Interviewer: Our starting design is a nanobody against macrophage migration inhibitory factor (MIF) from Bacillota.

The target sequence: MPICQLKTNYPMDAAAREALLLDTATTAAELLNKPLAAVMAMLDPCDMRMNGTDDTVFFAEFRYVLPPEFSKEKQAFLDRFADRMLALFRQHTGVDPHRIYMQFTEMARESAWKYTGKD

The starting nanobody: EVQLVESGGGVVQPGGSLRLSCAASGFTFSDYPMYWYRQAAGIERELIAFINIYGATLYVDSVKGRFTISRDNSENTMYLQMNSLRAEDTGLYYCARVRTDEPSSSKNRLGYLHWGQGTLVTVSS

Modelled complex:
């Protein structure tokens, strides 16, 4: 159940926002070896500043359960994840790399609820 | 230098089909998500289709089911297959990618795209 929460002050119309969300969700699914259907991506509009300016900034938080296949290489995995998301955010907004923050929040399996019932 | 060159536009009757091409050079095409935009006379360019590096696609409602975006990374080319064309599809069609050679700002999103010169599609009886 990867959760991607994005914030940027780059102005986008509805179609551009949908493209960013789709690209974020598909990329997170690929990196985490999860089906796209398991990924939730959201974009929060907000006013943002960094270093006294409203030049483009981008903040992302990724909540995930670490796949077992990456448990012995967690730092390398997170570096790859960040590198891919850096490219993605720049490819959608042109944001300066120095104006991007990412938070990786690992969830314990018991703290990561999803519905698993049949119907 | 990043270059995008659209081709394949022309005059067709309503209900007809056209296939547009966007030839890309000056960058690693397979590393970039790509857009199709269109511009009718007197209005701003609008995004109509998007494809990411994994081949995932998005369409605006007005073209969904009629247009298909695709890419061929071995040929550095993106395509737009347009079927069931309507008079309101008339306009200049542009391929685009986001500029990464300078920082963007919150004030001018369309100025931070690399554009081709456009190819004209005219749908008339």
């Amino acid at each position: 159940m990867p959760i991607c929460q994005l914030k940027t002050n780059y102005p986008m119309d509805a179609a551009a926002r949908e493209a960013l969300l789709l690209d974020t969700a598909t990329t997170a699914a690929e990196l985490l070896n999860k089906p796209l259907a398991a990924v939730m991506a959201m974009l929060d509009p907000c006013d943002m500043r960094m270093n006294g300016t409203d030049d483009t900034v981008f903040f992302a938080e990724f909540r995930y359960v670490l796949p077992p296949e990456f448990s012995k290489e967690k730092q390398a995995f997170l570096d790859r994840f960040a590198d891919r998301m850096l490219a993605l955010f720049r490819q959608h907004t042109g944001v300066d790399p120095h104006r991007i923050y990412m938070q990786f929040t690992e969830m314990a399996r018991e703290s990561a609820w999803k519905y698993t019932g049949k119907d | 230098e990043v270059q995008l060159v659209e081709s394949g536009g022309g005059v067709v009757q309503p209900g007809g089909s056209l296939r547009l091409s966007c030839a890309a050079s000056g960058f690693t095409f397979s590393d970039y998500p790509m857009y199709w935009y269109r511009q009718a006379a007197g209005i701003e360019r609008e995004l109509i289709a998007f494809i990411n590096i994994y081949g995932a696609t998005l369409y605006v409602d007005s073209v969904k089911g009629r247009f298909t975006i695709s890419r061929d990374n071995s040929e550095n080319t993106m395509y737009l297959q347009m079927n069931s064309l309507r008079a309101e599809d008339t306009g200049l069609y542009y391929c685009a990618r986001v500029r990464t050679d300078e920082p963007s700002s919150s004030k001018n999103r369309l100025g931070y795209l690399h554009w081709g010169q456009g190819t004209l599609v005219t749908v008339s009886s």

How does it sit?

Designer: All structures and binding effects here are computed, not measured. Numbering is sequential along each chain, with no antibody scheme. The binder's CDR1 loop lies against the helix carrying target Gln91 and His92. CDR2 covers another helix, from target Glu18 to Glu30, and CDR3 reaches the loops around target Tyr10, Thr56 and Gly94. Each round is compared with the best design so far, the reference.

Interviewer: What comes of p.Thr57Val/p.Leu58His, in CDR2?

Designer: A predicted loss. In the reference, binder Leu58 rests against target Glu18, while binder Thr57 only grazes target Leu22. The variant cannot be placed reliably, and the two substitutions' effects cannot be separated.

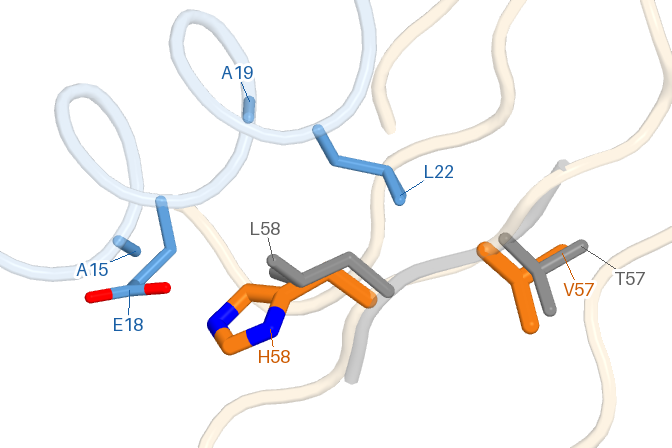
Binder p.Thr57Val/p.Leu58His near target Glu18 and Leu22, with old side chains in gray, new ones in orange and target residues in blue. Only one of the repeated predictions is pictured each time, with dashes for its possible hydrogen bonds; a bond that most other predictions lack is treated as absent in the text.

Interviewer: And p.Ser105Thr, in CDR3?

Designer: That brings a predicted gain and becomes the reference. Serine and threonine both hydrogen-bond through their backbone to target Thr56, so the contacts don't explain why the extra methyl group helps.

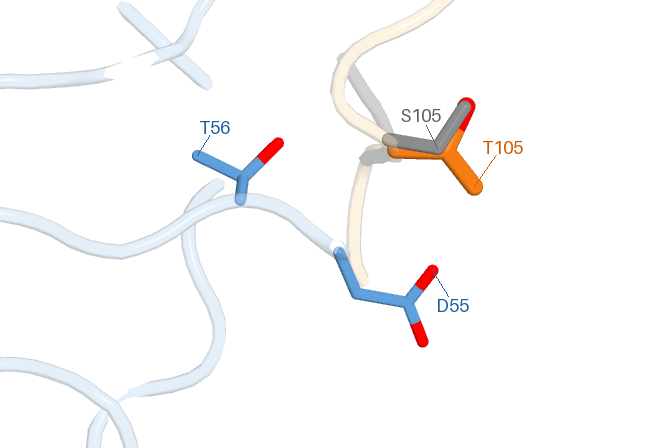
Binder p.Ser105Thr beside target Asp55 and Thr56.

Interviewer: What about p.Pro33Arg, in CDR1?

Designer: The predicted gain is large, and it is carried forward. Proline rests only on target Gln91. Arginine keeps that contact, adds a hydrogen bond to it from its backbone, and reaches further across the target: it packs against Leu88 and Asp23, forms a salt bridge with Asp23 and hydrogen-bonds to Thr27. A long, positive side chain plausibly suits this spot because it engages both helices and pairs with an acid.

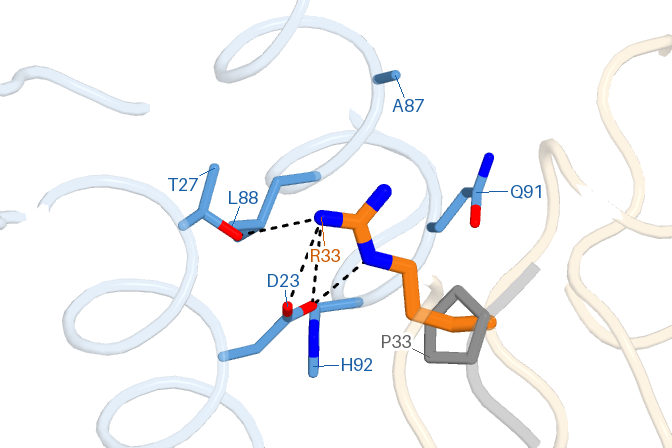
Binder p.Pro33Arg among target Asp23, Thr27, Leu88 and Gln91.

Interviewer: How does p.Arg109Tyr fare in CDR3?

Designer: The prediction is essentially unchanged, so arginine stays. Both residues pack against target Tyr10 and bond to it through their backbone. Tyrosine gives up target Pro11, Met12 and a salt bridge with Asp13, but picks up Ala16. Either the trade is even or those contacts contribute little.

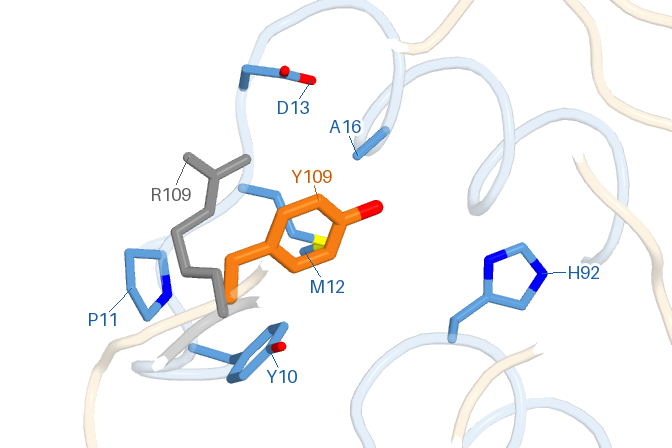
Binder p.Arg109Tyr with target Tyr10, Pro11, Asp13 and Ala16.

Interviewer: What happens with p.Phe50Leu/p.Ser104Asp, spanning CDR2 and CDR3?

Designer: It gives a large predicted loss. Binder Phe50 normally lies against target Ala19, Asp23 and His92, while binder Ser104 hydrogen-bonds to target Thr56 and the backbone of Thr93 and Gly94. No dependable arrangement emerges for the variant. Removing the ring or adding a charge could each be responsible.

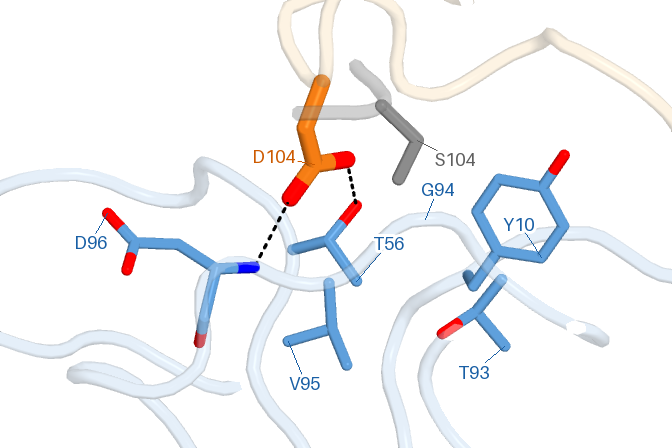
Binder p.Ser104Asp near target Thr56, Thr93 and Gly94.

Interviewer: And p.Tyr35Thr/p.Tyr54Asn, in CDR1 and CDR2?

Designer: This pair also shows a large predicted loss. Binder Tyr35 hydrogen-bonds to the backbone of target Gln91, whereas the shorter threonine makes no lasting contact. Binder Tyr54 lies on target Thr27 and Glu30 and bonds to Arg84; asparagine replaces all that with a hydrogen bond to Glu30. Binder Ala56 also leaves target Thr26. This round cannot apportion the cost.

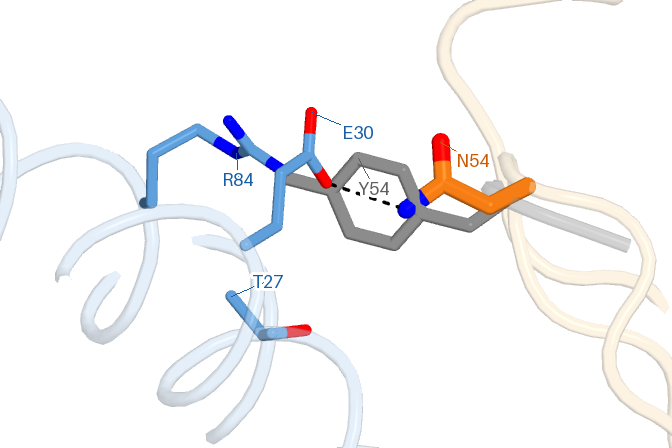
Binder p.Tyr54Asn with target Thr27, Glu30 and Arg84.

Interviewer: What does p.Val98Glu do in CDR3?

Designer: It causes a large predicted loss. Glutamate keeps valine's packing against target Gln91 and adds Arg90, but binder Arg33, Ser104 and Arg109 lose interactions with target Thr27, Thr56 and Pro11, respectively. The longer, charged side chain may unsettle the surrounding fit.

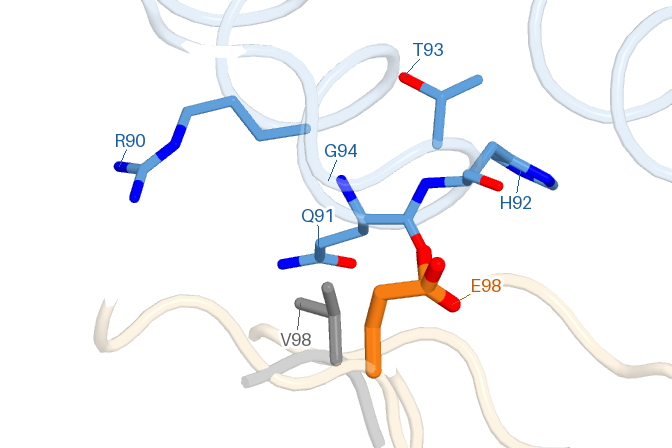
Binder p.Val98Glu beside target Arg90 and Gln91.

Interviewer: How about p.Thr57Lys/p.Glu102Leu, in CDR2 and CDR3?

Designer: Predicted binding is about level, and the reference stands. Before and after, binder position 57 only brushes target Leu22, as position 102 does target Gly94. Such marginal contact may be why the changes in charge are tolerated.

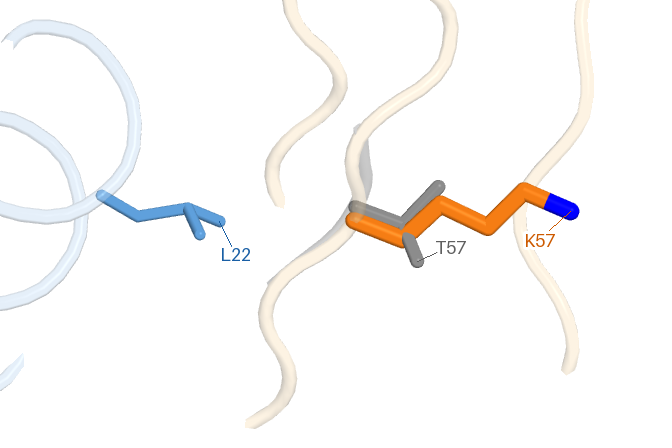
Binder p.Thr57Lys near target Leu22.

Interviewer: And p.Leu58Asn, in CDR2?

Designer: A large loss is predicted. Leucine packs against target Glu18 and Leu22 in the reference, and the asparagine variant has no reliable placement. The two side chains are similar in size, so this patch probably wants a nonpolar partner. That would also fit the earlier pair containing histidine.

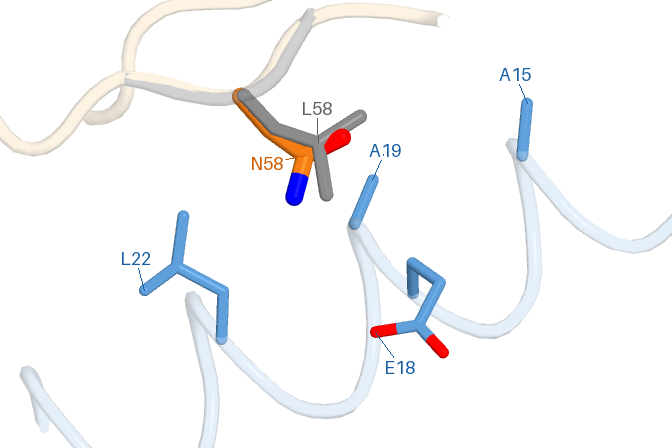
Binder p.Leu58Asn, laid onto the earlier design's pose, with target Glu18, Ala19 and Leu22.

Interviewer: What follows from p.Tyr32Asp, in CDR1?

Designer: No appreciable predicted change, so tyrosine is kept. Aspartate rests against target Gln91 as tyrosine does, suggesting that this contact needs no aromatic ring.

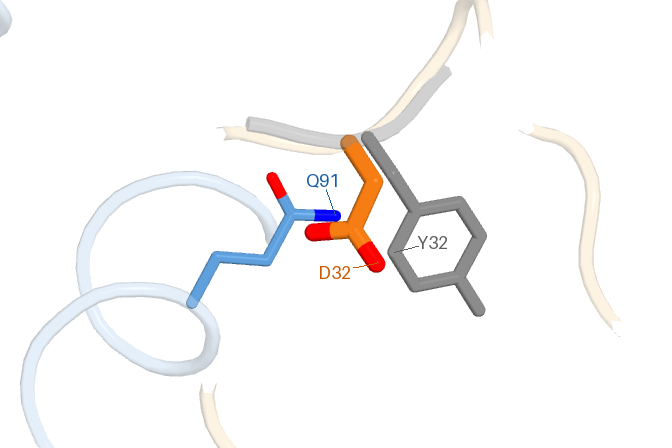
Binder p.Tyr32Asp beside target Gln91.

Interviewer: What about p.Phe50Leu by itself?

Designer: Alone, it produces a large predicted loss. The ring that meets target Ala19, Asp23 and His92 is gone, and the binder's position becomes uncertain. Leucine is hydrophobic too, but presumably cannot replace that broad, flat surface. This substitution could account for the earlier paired loss, leaving the effect of p.Ser104Asp unknown.

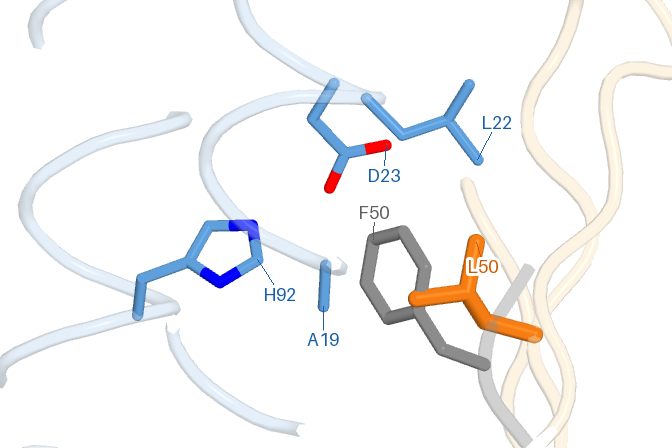
Binder p.Phe50Leu among target Ala19, Asp23 and His92.

Interviewer: How does p.Tyr54Ser/p.Tyr112Thr, in CDR2 and CDR3, compare?

Designer: It yields a predicted gain and is the new reference. Binder Ser54 trades tyrosine's contacts for a hydrogen bond to target Glu30. Binder Thr112 retains the packing against target Tyr10 and adds a hydrogen bond to it. Binder Lys107 gains contacts with target Pro11, Asp55 and the Asp54 backbone, while binder Arg33, Thr100 and Ser104 lose hydrogen bonds to target Thr27, Arg90 and Thr56, respectively.

Neither substitution can take sole credit. Still, serine bonds to the same partner as asparagine at position 54, which hints that p.Tyr35Thr is the costly half of that earlier pair.

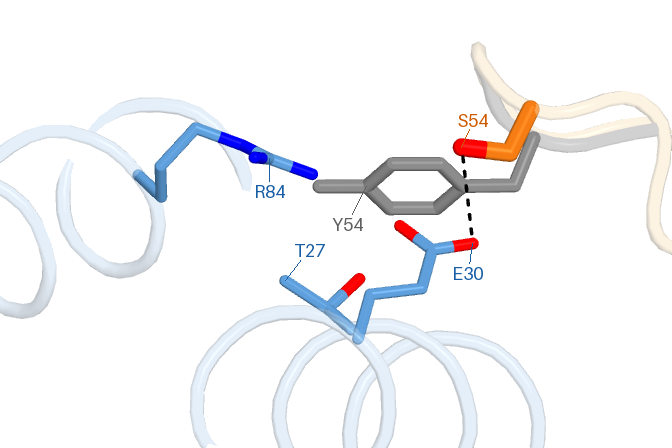
Binder p.Tyr54Ser with target Thr27, Glu30 and Arg84.

Interviewer: And p.Phe50Tyr?

Designer: The result is a large predicted loss. The ring still meets target Ala19 and His92, and its hydroxyl hydrogen-bonds to Asp23 and His92. Some contacts appear elsewhere, but binder Tyr35 loses its bond to the target Gln91 backbone, and binder Ala56 and Lys107 come off target Thr26 and Pro11. Accommodating the hydroxyl may cost more than its bonds repay.

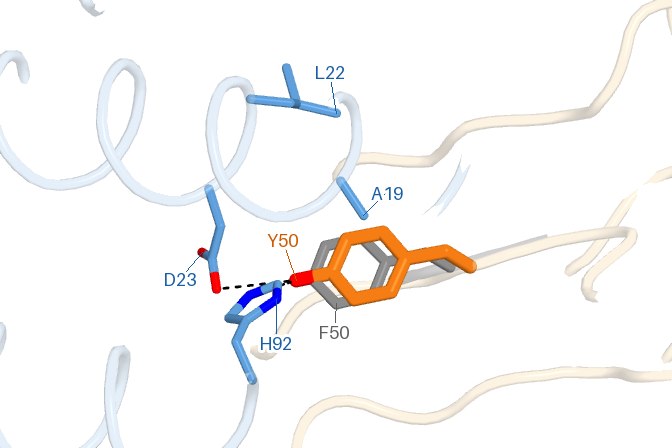
Binder p.Phe50Tyr among target Ala19, Asp23 and His92.

Interviewer: Back in CDR1, what does p.Arg33Thr do?

Designer: It leads to a large predicted loss. Threonine touches and hydrogen-bonds to target Asp23, but the salt bridge and the contacts with target Leu88 and Gln91 disappear. The binder shifts, its Phe50 leaving target His92 and its Asn52 and Ala56 losing contacts with target Thr26. A short, neutral side chain apparently cannot match arginine's reach and charge.

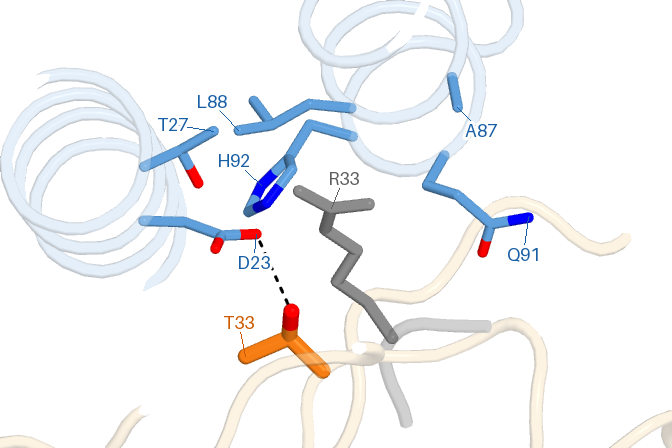
Binder p.Arg33Thr near target Asp23, Leu88 and Gln91.

Interviewer: What about its neighbour, with p.Tyr32Pro?

Designer: There the predicted loss is large. Proline scarcely reaches target Gln91, binder Tyr35 switches its hydrogen bond from that residue's backbone to target His92, and binder Lys107 loses packing against target Pro11 and Asp55. Since aspartate is tolerated here, proline's constraint on the backbone is a likelier cause than the missing aromatic ring.

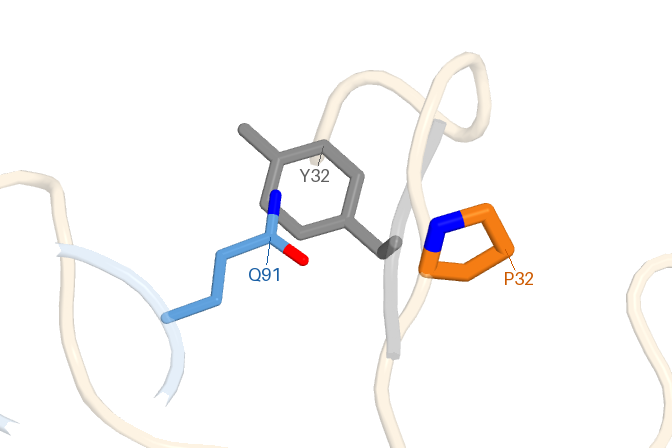
Binder p.Tyr32Pro beside target Gln91.

Interviewer: And p.Arg33Pro?

Designer: Restoring the starting residue means a large predicted loss. Without arginine's hold on target Asp23, Leu88 and Gln91, no trustworthy placement is found. The other retained substitutions do not appear to compensate.

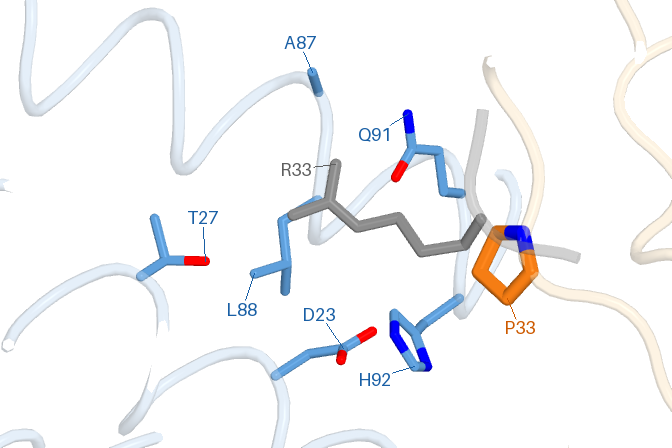
Binder p.Arg33Pro with target Asp23, Leu88 and Gln91.

Interviewer: Which design comes out best overall?

Designer: The one carrying p.Pro33Arg/p.Tyr54Ser/p.Ser105Thr/p.Tyr112Thr. It shows a large predicted gain over the start, and its interface is modelled with confidence.

Its sequence: EVQLVESGGGVVQPGGSLRLSCAASGFTFSDYRMYWYRQAAGIERELIAFINISGATLYVDSVKGRFTISRDNSENTMYLQMNSLRAEDTGLYYCARVRTDEPSTSKNRLGTLHWGQGTLVTVSS

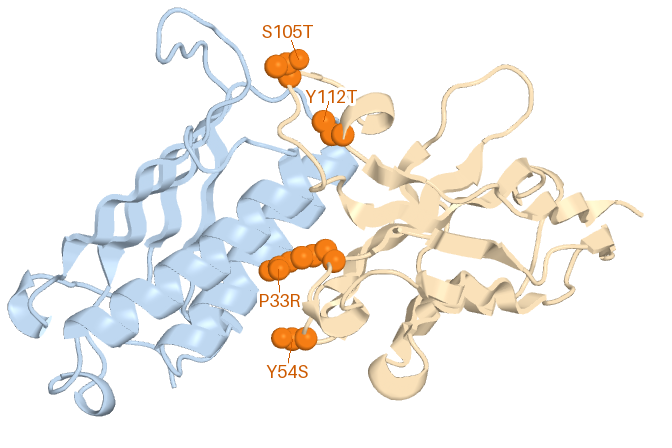
The whole final complex, with the target in pale blue, the binder in pale orange and side chains that differ from the start as orange spheres.

Interviewer: So what does this target want from a binder?

Designer: The predictions favor a close fit across its two helices. That means arginine at binder position 33, pairing with target Asp23 while reaching Leu88 and Gln91; phenylalanine at 50, against target Ala19 and His92; and nonpolar leucine at 58, against target Glu18 and Leu22. They also favor compact valine at binder position 98 and probably tyrosine at 35, both at target Gln91. Small hydroxyl-bearing residues do well at binder position 105 and, as a pair, at 54 and 112.

On the binder, they argue against proline at 32 or 33, threonine at 33, leucine or tyrosine at 50, asparagine at 58 and glutamate at 98. Positions 57, 102 and 109 look more forgiving. An added hydrogen bond does not guarantee a predicted gain, so judge each substitution by the fit of the whole interface.